# Designing a nanobody against ribosome-binding factor A

The target was ribosome-binding factor A from Elusimicrobiota: MIDRIKRLEALFLEEISTIISKMISTGSFKGFVTITGVRISKDLRTAQVRYSVFGSVEDRITTQEKLSILRSEIGAMLRHRLHLKRIPSFTFVYDDTPEKASKVETIFSVIEKEKNADK

The starting nanobody, numbered sequentially along its chain, was: QVQLVESGGGSVQAGGSLRLSCAASGNTSSIVAMGWFRQGPGKEREGVASIWKLIDETYYTDSVKGRFTISQDNAKNTIYLQMNSLKPEDTAMYFCAGADDSFRDEFDLEYYKYWGRGTQVTVSS

A model of the two together, with the target as the first chain:
């Protein structure tokens, strides 16, 4: 049961990534988007699809808007590609992990500068 | 709403070629997929080829694979069916169809919401 959900999450991640990549190839979607994870609820009714954006804050806002507009069409393609009658209702959630990691590195750099300056 | 208008049908000798066109007009932004269906004499309507608009992904029934090619021109809101190596059994009324985001199966008639009037293709032996 837990293994089934993990497999479905992996399939969703793979297939949604493929769908977005194809839309980028055809020019139907613009931007540098990576799907970073999928979390499906225990009852299989809902899902969160996590994504990151390479670029500016403006690129992030534009990407969020485009994903919201295209959600229904992405869902239709996903149902078809997986041969499923129903899929969890999903939303796209921005993944700020790269930004948080960058802030941690900046803090370490400041601490090292302070140690060196005391010398 | 959405209007679909087929053209390019006609009569041709076996082994010949025809190119069908289907122009979509009206509220076309809701269409996620389009396809060609056909109905031969005394037969039920069957799928031929379909295309997913945003990803340019195509599907064909086994009887036409390698002979027919579906394509699209998004600037003209038009799809095409290039039919090569035509056989007498390809004789049918050919229909253009469109589906919205409830679409689940490329060849299940129930998922195609919009339909054209059809264009006749006749292949003589």
């Amino acid at each position: 049961m837990i293994d089934r959900i993990k497999r479905l999450e992996a399939l969703f991640l793979e297939e949604i990534s493929t769908i977005i990549s194809k839309m980028i190839s055809t020019g139907s979607f613009k931007g540098f988007v990576t799907i970073t994870g999928v979390r499906i609820s225990k009852d299989l009714r809902t899902a969160q699809v996590r994504y990151s954006v390479f670029g500016s804050v403006e690129d992030r806002i534009t990407t969020q808007e485009k994903l919201s507009i295209l959600r229904s069409e992405i869902g239709a393609m996903l149902r078809h590609r997986l041969h499923l009658k129903r899929i969890p209702s999903f939303t796209f959630v921005y993944d700020d992990t790269p930004e948080k990691a960058s802030k941690v590195e900046t803090i370490f750099s400041v601490i090292e500068k302070e140690k060196n300056a005391d010398k | 709403q959405v209007q679909l208008v087929e053209s390019g049908g006609g009569s041709v000798q076996a082994g010949g070629s025809l190119r069908l066109s289907c122009a979509a007009s009206g509220n076309t932004s809701s269409i996620v997929a389009m396809g060609w269906f056909r109905q031969g004499p005394g037969k039920e309507r069957e799928g031929v080829a379909s295309i997913w608009k945003l990803i340019d992904e195509t599907y064909y029934t086994d009887s036409v694979k390698g002979r027919f090619t579906i394509s699209q021109d998004n600037a003209k809101n038009t799809i095409y069916l290039q039919m090569n190596s035509l056989k007498p059994e390809d004789t049918a009324m050919y229909f253009c169809a469109g589906a919205d985001d409830s679409f689940r199966d490329e060849f299940d008639l129930e998922y195609y919401k919009y339909w054209g009037r059809g264009t006749q293709v006749t292949v003589s032996s």

All structures and binding effects described here were predicted by computation, and none was measured.

1. The first candidate was D101W, in the nanobody's CDR3 loop. Asp101 had rested against the target's Ser72 and made a backbone hydrogen bond to its Arg79. The variant was predicted to bind worse than the starting design, which remained the current lead. It could not be placed on the target with confidence, so its contacts were unknown, although a bulky indole may have been hard to fit where a small acid had sat.

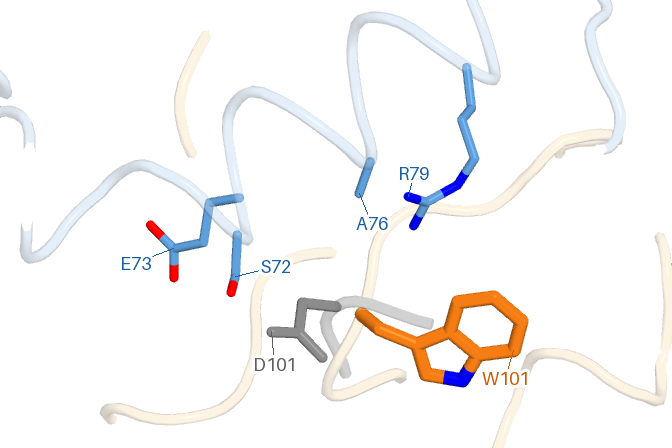
D101W laid onto the earlier pose near target Ser72, Glu73, Ala76 and Arg79, with the old side chain gray, the new one orange and target residues blue. Here and below, any dashes link polar atoms that lie close in one sampled model; the discussion ignores those that don't recur across predictions.

2. The replacement I55Q altered CDR2, where Ile55 lay against the target's Lys22, Met23 and Met77. Its predicted effect was weaker binding, and it was dropped. No reliable pose emerged. Two methionines and the carbon stem of a lysine offer a greasy surface, which probably suited isoleucine better than a polar amide.

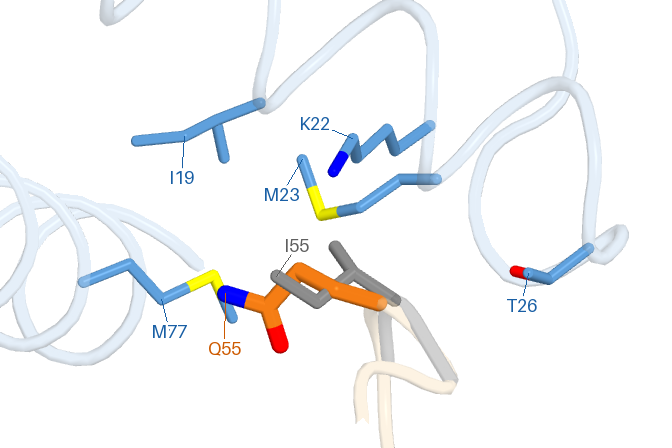
I55Q laid onto the earlier pose, with target Ile19, Lys22, Met23, Thr26 and Met77.

3. S102I changed a CDR3 serine that only grazed the target's Arg79. Against the current lead, this candidate was computed to bind tighter, and it took over. Ile102 settled against target Ser72 and Glu73, and nanobody Phe103 gained contact with target His80. Meanwhile, the nanobody's Leu54 and Asp101 lost their packing against target Met23 and Ser72, respectively. The larger, branched side chain plausibly covered surface that serine had left open.

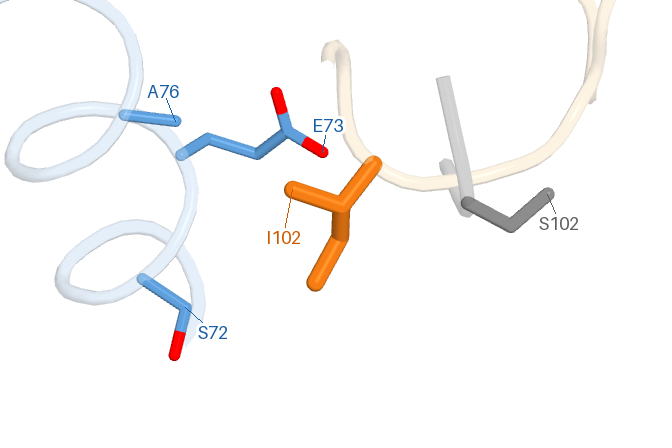
S102I with the old binder laid onto the new pose, beside target Ser72, Glu73 and Ala76.

4. Next door, F103L replaced the phenylalanine that now leaned on the target's His80. The variant was predicted to bind worse, so Phe103 stayed. Its position on the target was uncertain. Leucine may have given up a ring-to-ring contact with the histidine while offering nothing in return.

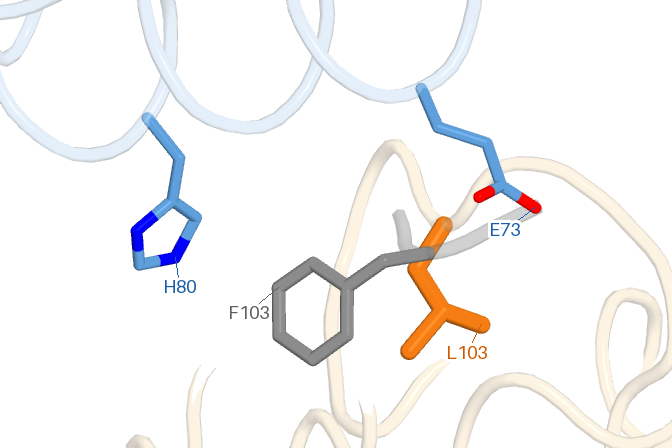
F103L beside target Glu73 and His80.

5. E57Q changed the CDR2 glutamate that formed salt bridges with the target's Lys22 and Arg81. The modelled effect was a weakening of binding, and the current lead stood. There was no trustworthy pose to inspect. However, glutamine has nearly the shape of glutamate without the charge, which suggested that the negative charge mattered between these two basic residues.

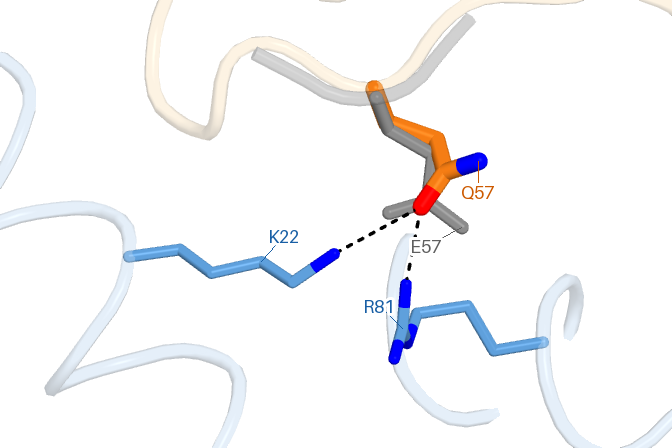
E57Q with target Lys22 and Arg81.

6. F103P put proline in place of the CDR3 ring that touched the target's His80. The candidate came out ahead in predicted binding and became the current lead, carrying S102I/F103P. Pro103 itself hardly reached His80. Nanobody Ile102 shifted from target Glu73 onto Ala76 and Met77, nanobody Trp52 lost contact with Ala76, and nanobody Arg104 came near the like-charged target Arg79. Because proline restricts the backbone in a way leucine cannot, the benefit may have come from a loop shape that placed Ile102 on a more hydrophobic patch.

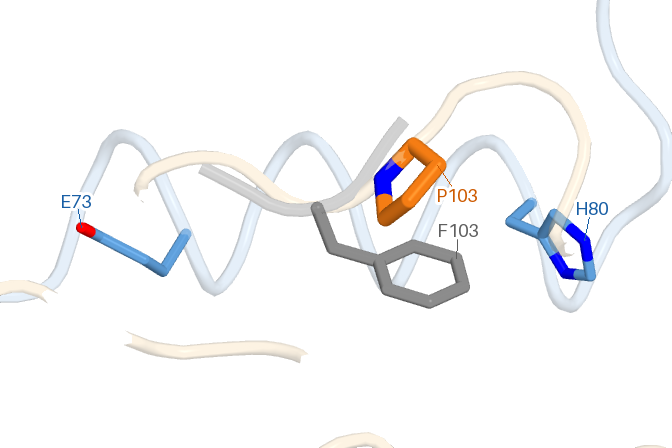
F103P beside target Glu73 and His80.

7. I102L exchanged the isoleucine resting on the target's Ala76 and Met77 for its isomer. This variant was expected to bind worse and was set aside. Leu102 kept both partners and added target Glu73, so the contacts alone did not explain the result. Isoleucine branches closer to the backbone, which perhaps fitted the patch or steadied the loop better.

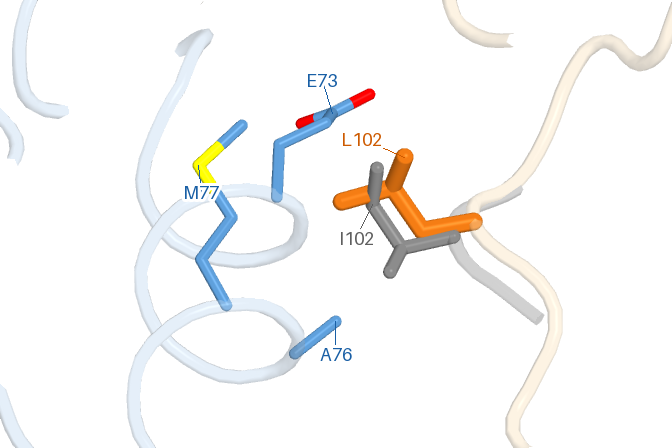
I102L with target Glu73, Ala76 and Met77.

8. I102F placed an aromatic ring at the same position, where isoleucine met the target's Ala76 and Met77. The computed effect was much weaker binding, and Ile102 was retained. Phe102 touched target Glu73, Ala76 and Met77, just as leucine had. Shape and size therefore seemed to matter more here than simply being hydrophobic or reaching more neighbors.

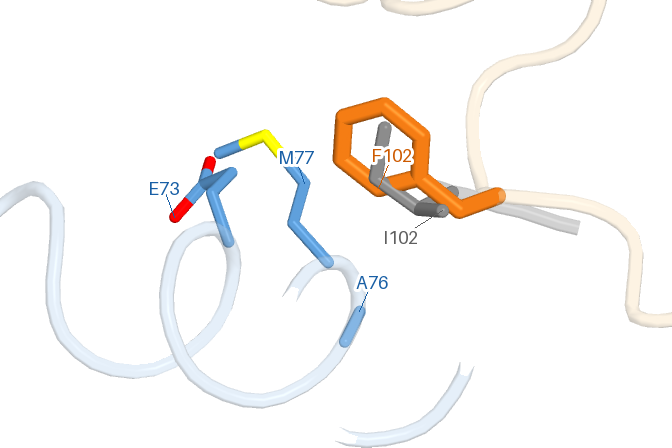
I102F with target Glu73, Ala76 and Met77.

9. R104V replaced a CDR3 arginine that sat near the target's positive Arg79 and hydrogen-bonded to the backbone of its Lys85. Compared with the current lead, the candidate bound more weakly in the prediction and was not kept. Val104 only brushed target Arg79 and His80. Losing arginine's reach and hydrogen bond apparently outweighed any relief from charge repulsion.

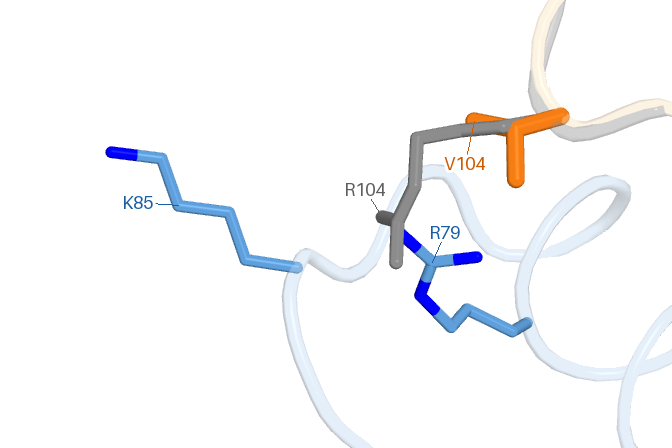
R104V near target Arg79 and Lys85.

10. L54A shortened a CDR2 leucine that nestled among the target's Met23, Ser28, Glu73 and Met77 and made backbone hydrogen bonds to its Thr26 and Ser28. The variant was predicted to bind worse, leaving the current lead unchanged. Ala54 preserved both hydrogen bonds but packed only against Met23, while nanobody Val32 picked up contact with Glu73. A methyl group probably left too much of this site unfilled.

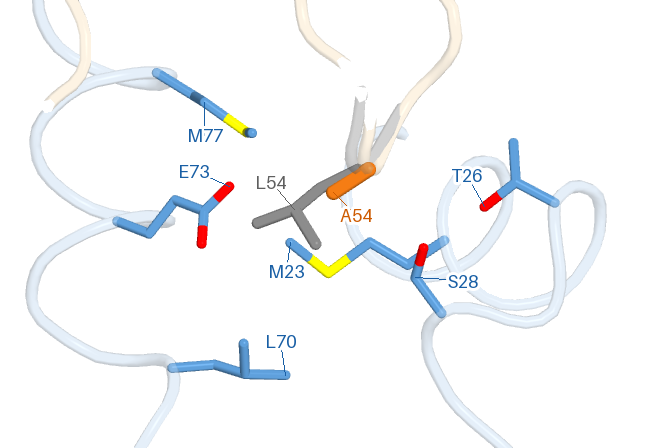
L54A among target Met23, Thr26, Ser28, Leu70, Glu73 and Met77.

11. D56L changed a CDR2 aspartate that made only glancing contact with the target's Thr26. The predicted effect was a large loss of binding, and the replacement was discarded. No dependable pose was found, and so slight an original contact could not account for the loss. Aspartate often supports tight turns, so it may have helped shape the loop bearing Leu54, Ile55 and Glu57.

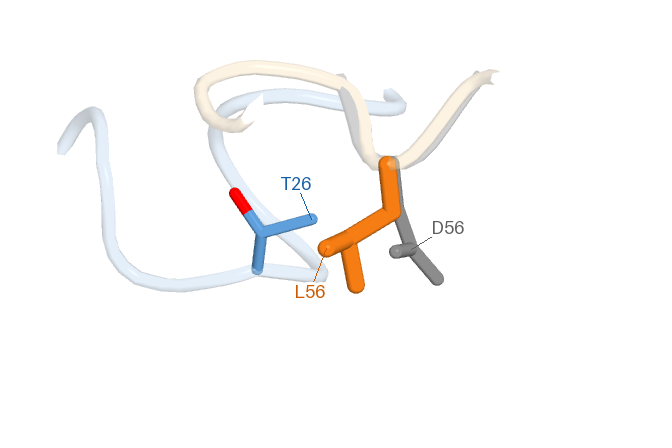
D56L beside target Thr26.

12. L54P introduced proline where leucine touched the target's Met23, Ser28, Glu73 and Met77, with backbone hydrogen bonds to Thr26 and Ser28. Set against the current lead, this candidate was computed to bind far more weakly and was rejected. Its bound arrangement remained unresolved. Proline lacks a backbone amide hydrogen and constrains the chain, so it may have disturbed the hydrogen bonding as well as the packing.

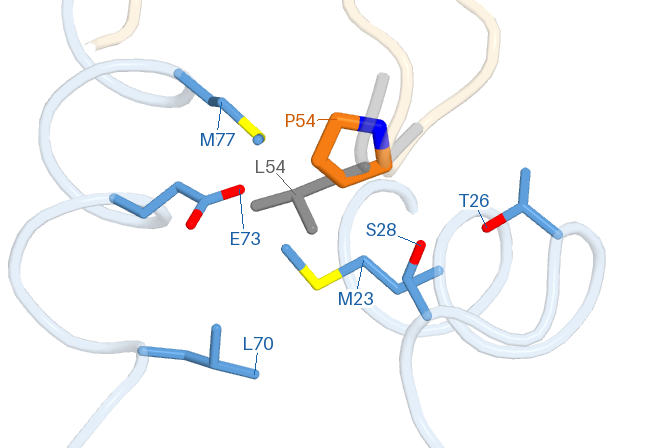
L54P among target Met23, Thr26, Ser28, Leu70, Glu73 and Met77.

13. E106Q neutralized the CDR3 glutamate that hydrogen-bonded to the target's His80. The variant was predicted to bind better, and the current lead became S102I/F103P/E106Q. Gln106 kept the hydrogen bond, while in CDR2, Trp52 gained contact with target Arg81 and Ile55 with target Met23. A neutral amide seemed sufficient for His80. The gain may have reflected a small resettling of the interface, since the local contact did not explain it.

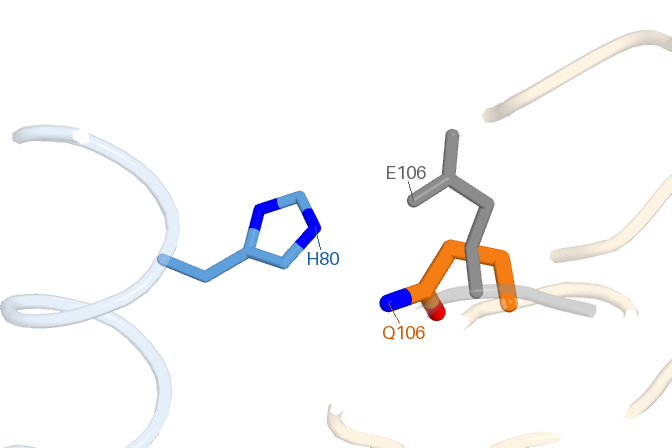
E106Q beside target His80.

14. L54F enlarged nanobody Leu54, which in this lead lay against the target's Met23 and Glu73 and kept its backbone hydrogen bonds to Thr26 and Ser28. The modelled effect was a steep drop in binding, so leucine stayed. The candidate could not be positioned reliably. A broad, rigid ring was possibly too much for the space that leucine occupied.

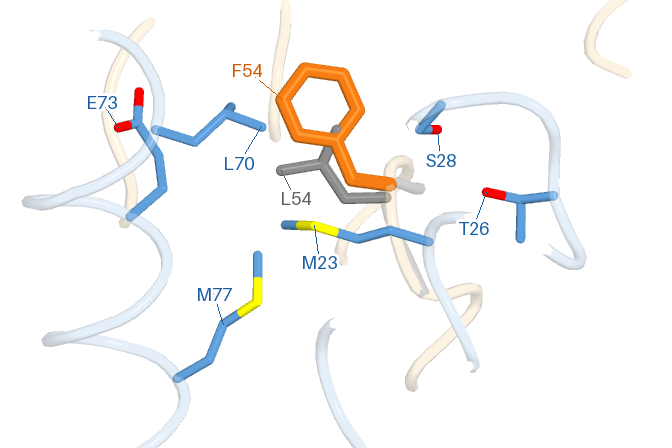
L54F among target Met23, Thr26, Ser28, Leu70, Glu73 and Met77.

15. D56G removed the side chain of nanobody Asp56, still only faintly in touch with the target's Thr26. The candidate fell behind the current lead in predicted binding and was not carried forward. Gly56 grazed Thr26 in the same way, leaving the contacts uninformative. Together with D56L, this suggested a structural role for aspartate: glycine might have permitted the turn while leaving it too flexible.

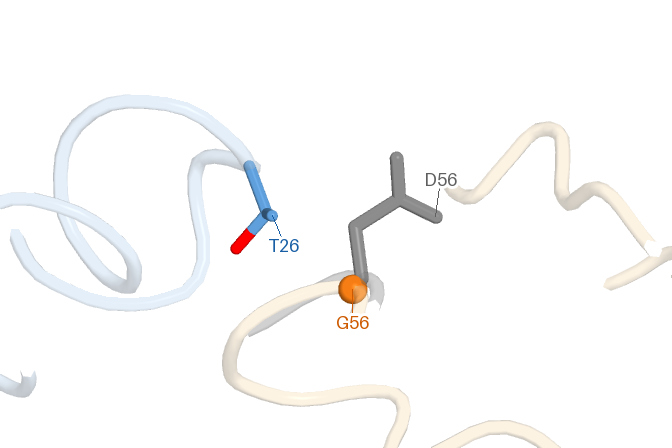
D56G beside target Thr26.

16. L54M put an unbranched side chain in place of the leucine that met the target's Met23 and Glu73 and made backbone hydrogen bonds to Thr26 and Ser28. The variant was predicted to bind far worse, and the current lead held. Met54 spread across target Met23, Ser28, Leu70, Glu73 and Met77 and kept the hydrogen bond to Thr26, but lost the one to Ser28. Fitting the longer chain may have displaced the backbone, at a cost that wider contact did not repay.

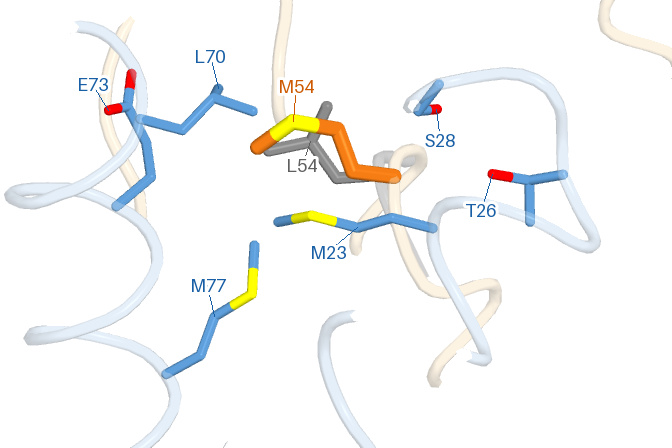
L54M among target Met23, Thr26, Ser28, Leu70, Glu73 and Met77.

The best design overall was S102I/F103P/E106Q, which had a confidently modelled interface and was predicted to bind far better than the starting nanobody. Its sequence was: QVQLVESGGGSVQAGGSLRLSCAASGNTSSIVAMGWFRQGPGKEREGVASIWKLIDETYYTDSVKGRFTISQDNAKNTIYLQMNSLKPEDTAMYFCAGADDIPRDQFDLEYYKYWGRGTQVTVSS

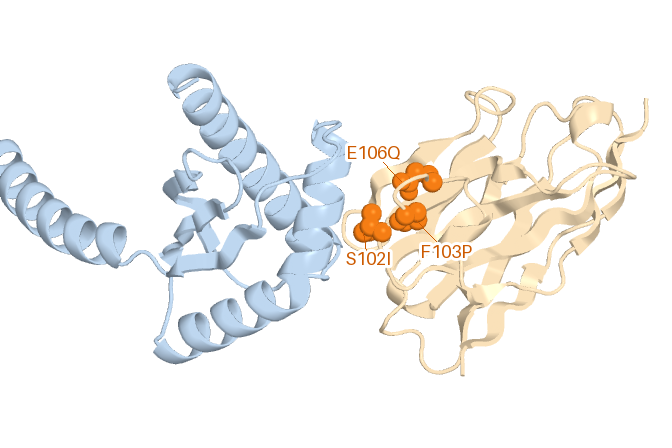
The whole final complex, with the target pale blue, the nanobody pale orange and the side chains changed by S102I/F103P/E106Q as orange spheres.

Against this target, the predictions favored closely fitted aliphatic side chains on the surface around Met23, Ala76 and Met77. In the final nanobody, Leu54 combined packing with backbone hydrogen bonds to target Thr26 and Ser28, Ile55 covered target Ile19, Lys22, Met23 and Met77, and Ile102 sat on target Ala76 and Met77. The nanobody's Trp52 and Tyr59 added aromatic contact with target His80, although neither was tested by replacement.

Around that core, the predictions favored an acid at nanobody position 57 for target Lys22 and Arg81, and a neutral amide at 106 for target His80. Arginine was preferred to valine at 104, despite lying against target Arg79. Proline at 103 and aspartate at 56 were also favored while scarcely touching the target, probably for the loop shapes they supported.

The changes to avoid, by these predictions, were a polar amide at 55, loss of the charge at 57, tryptophan at 101, and hydrophobic substitutes of a different size or shape at 54 and 102. At those last two positions, the fit of the side chain appeared to count for more than how many target residues it touched.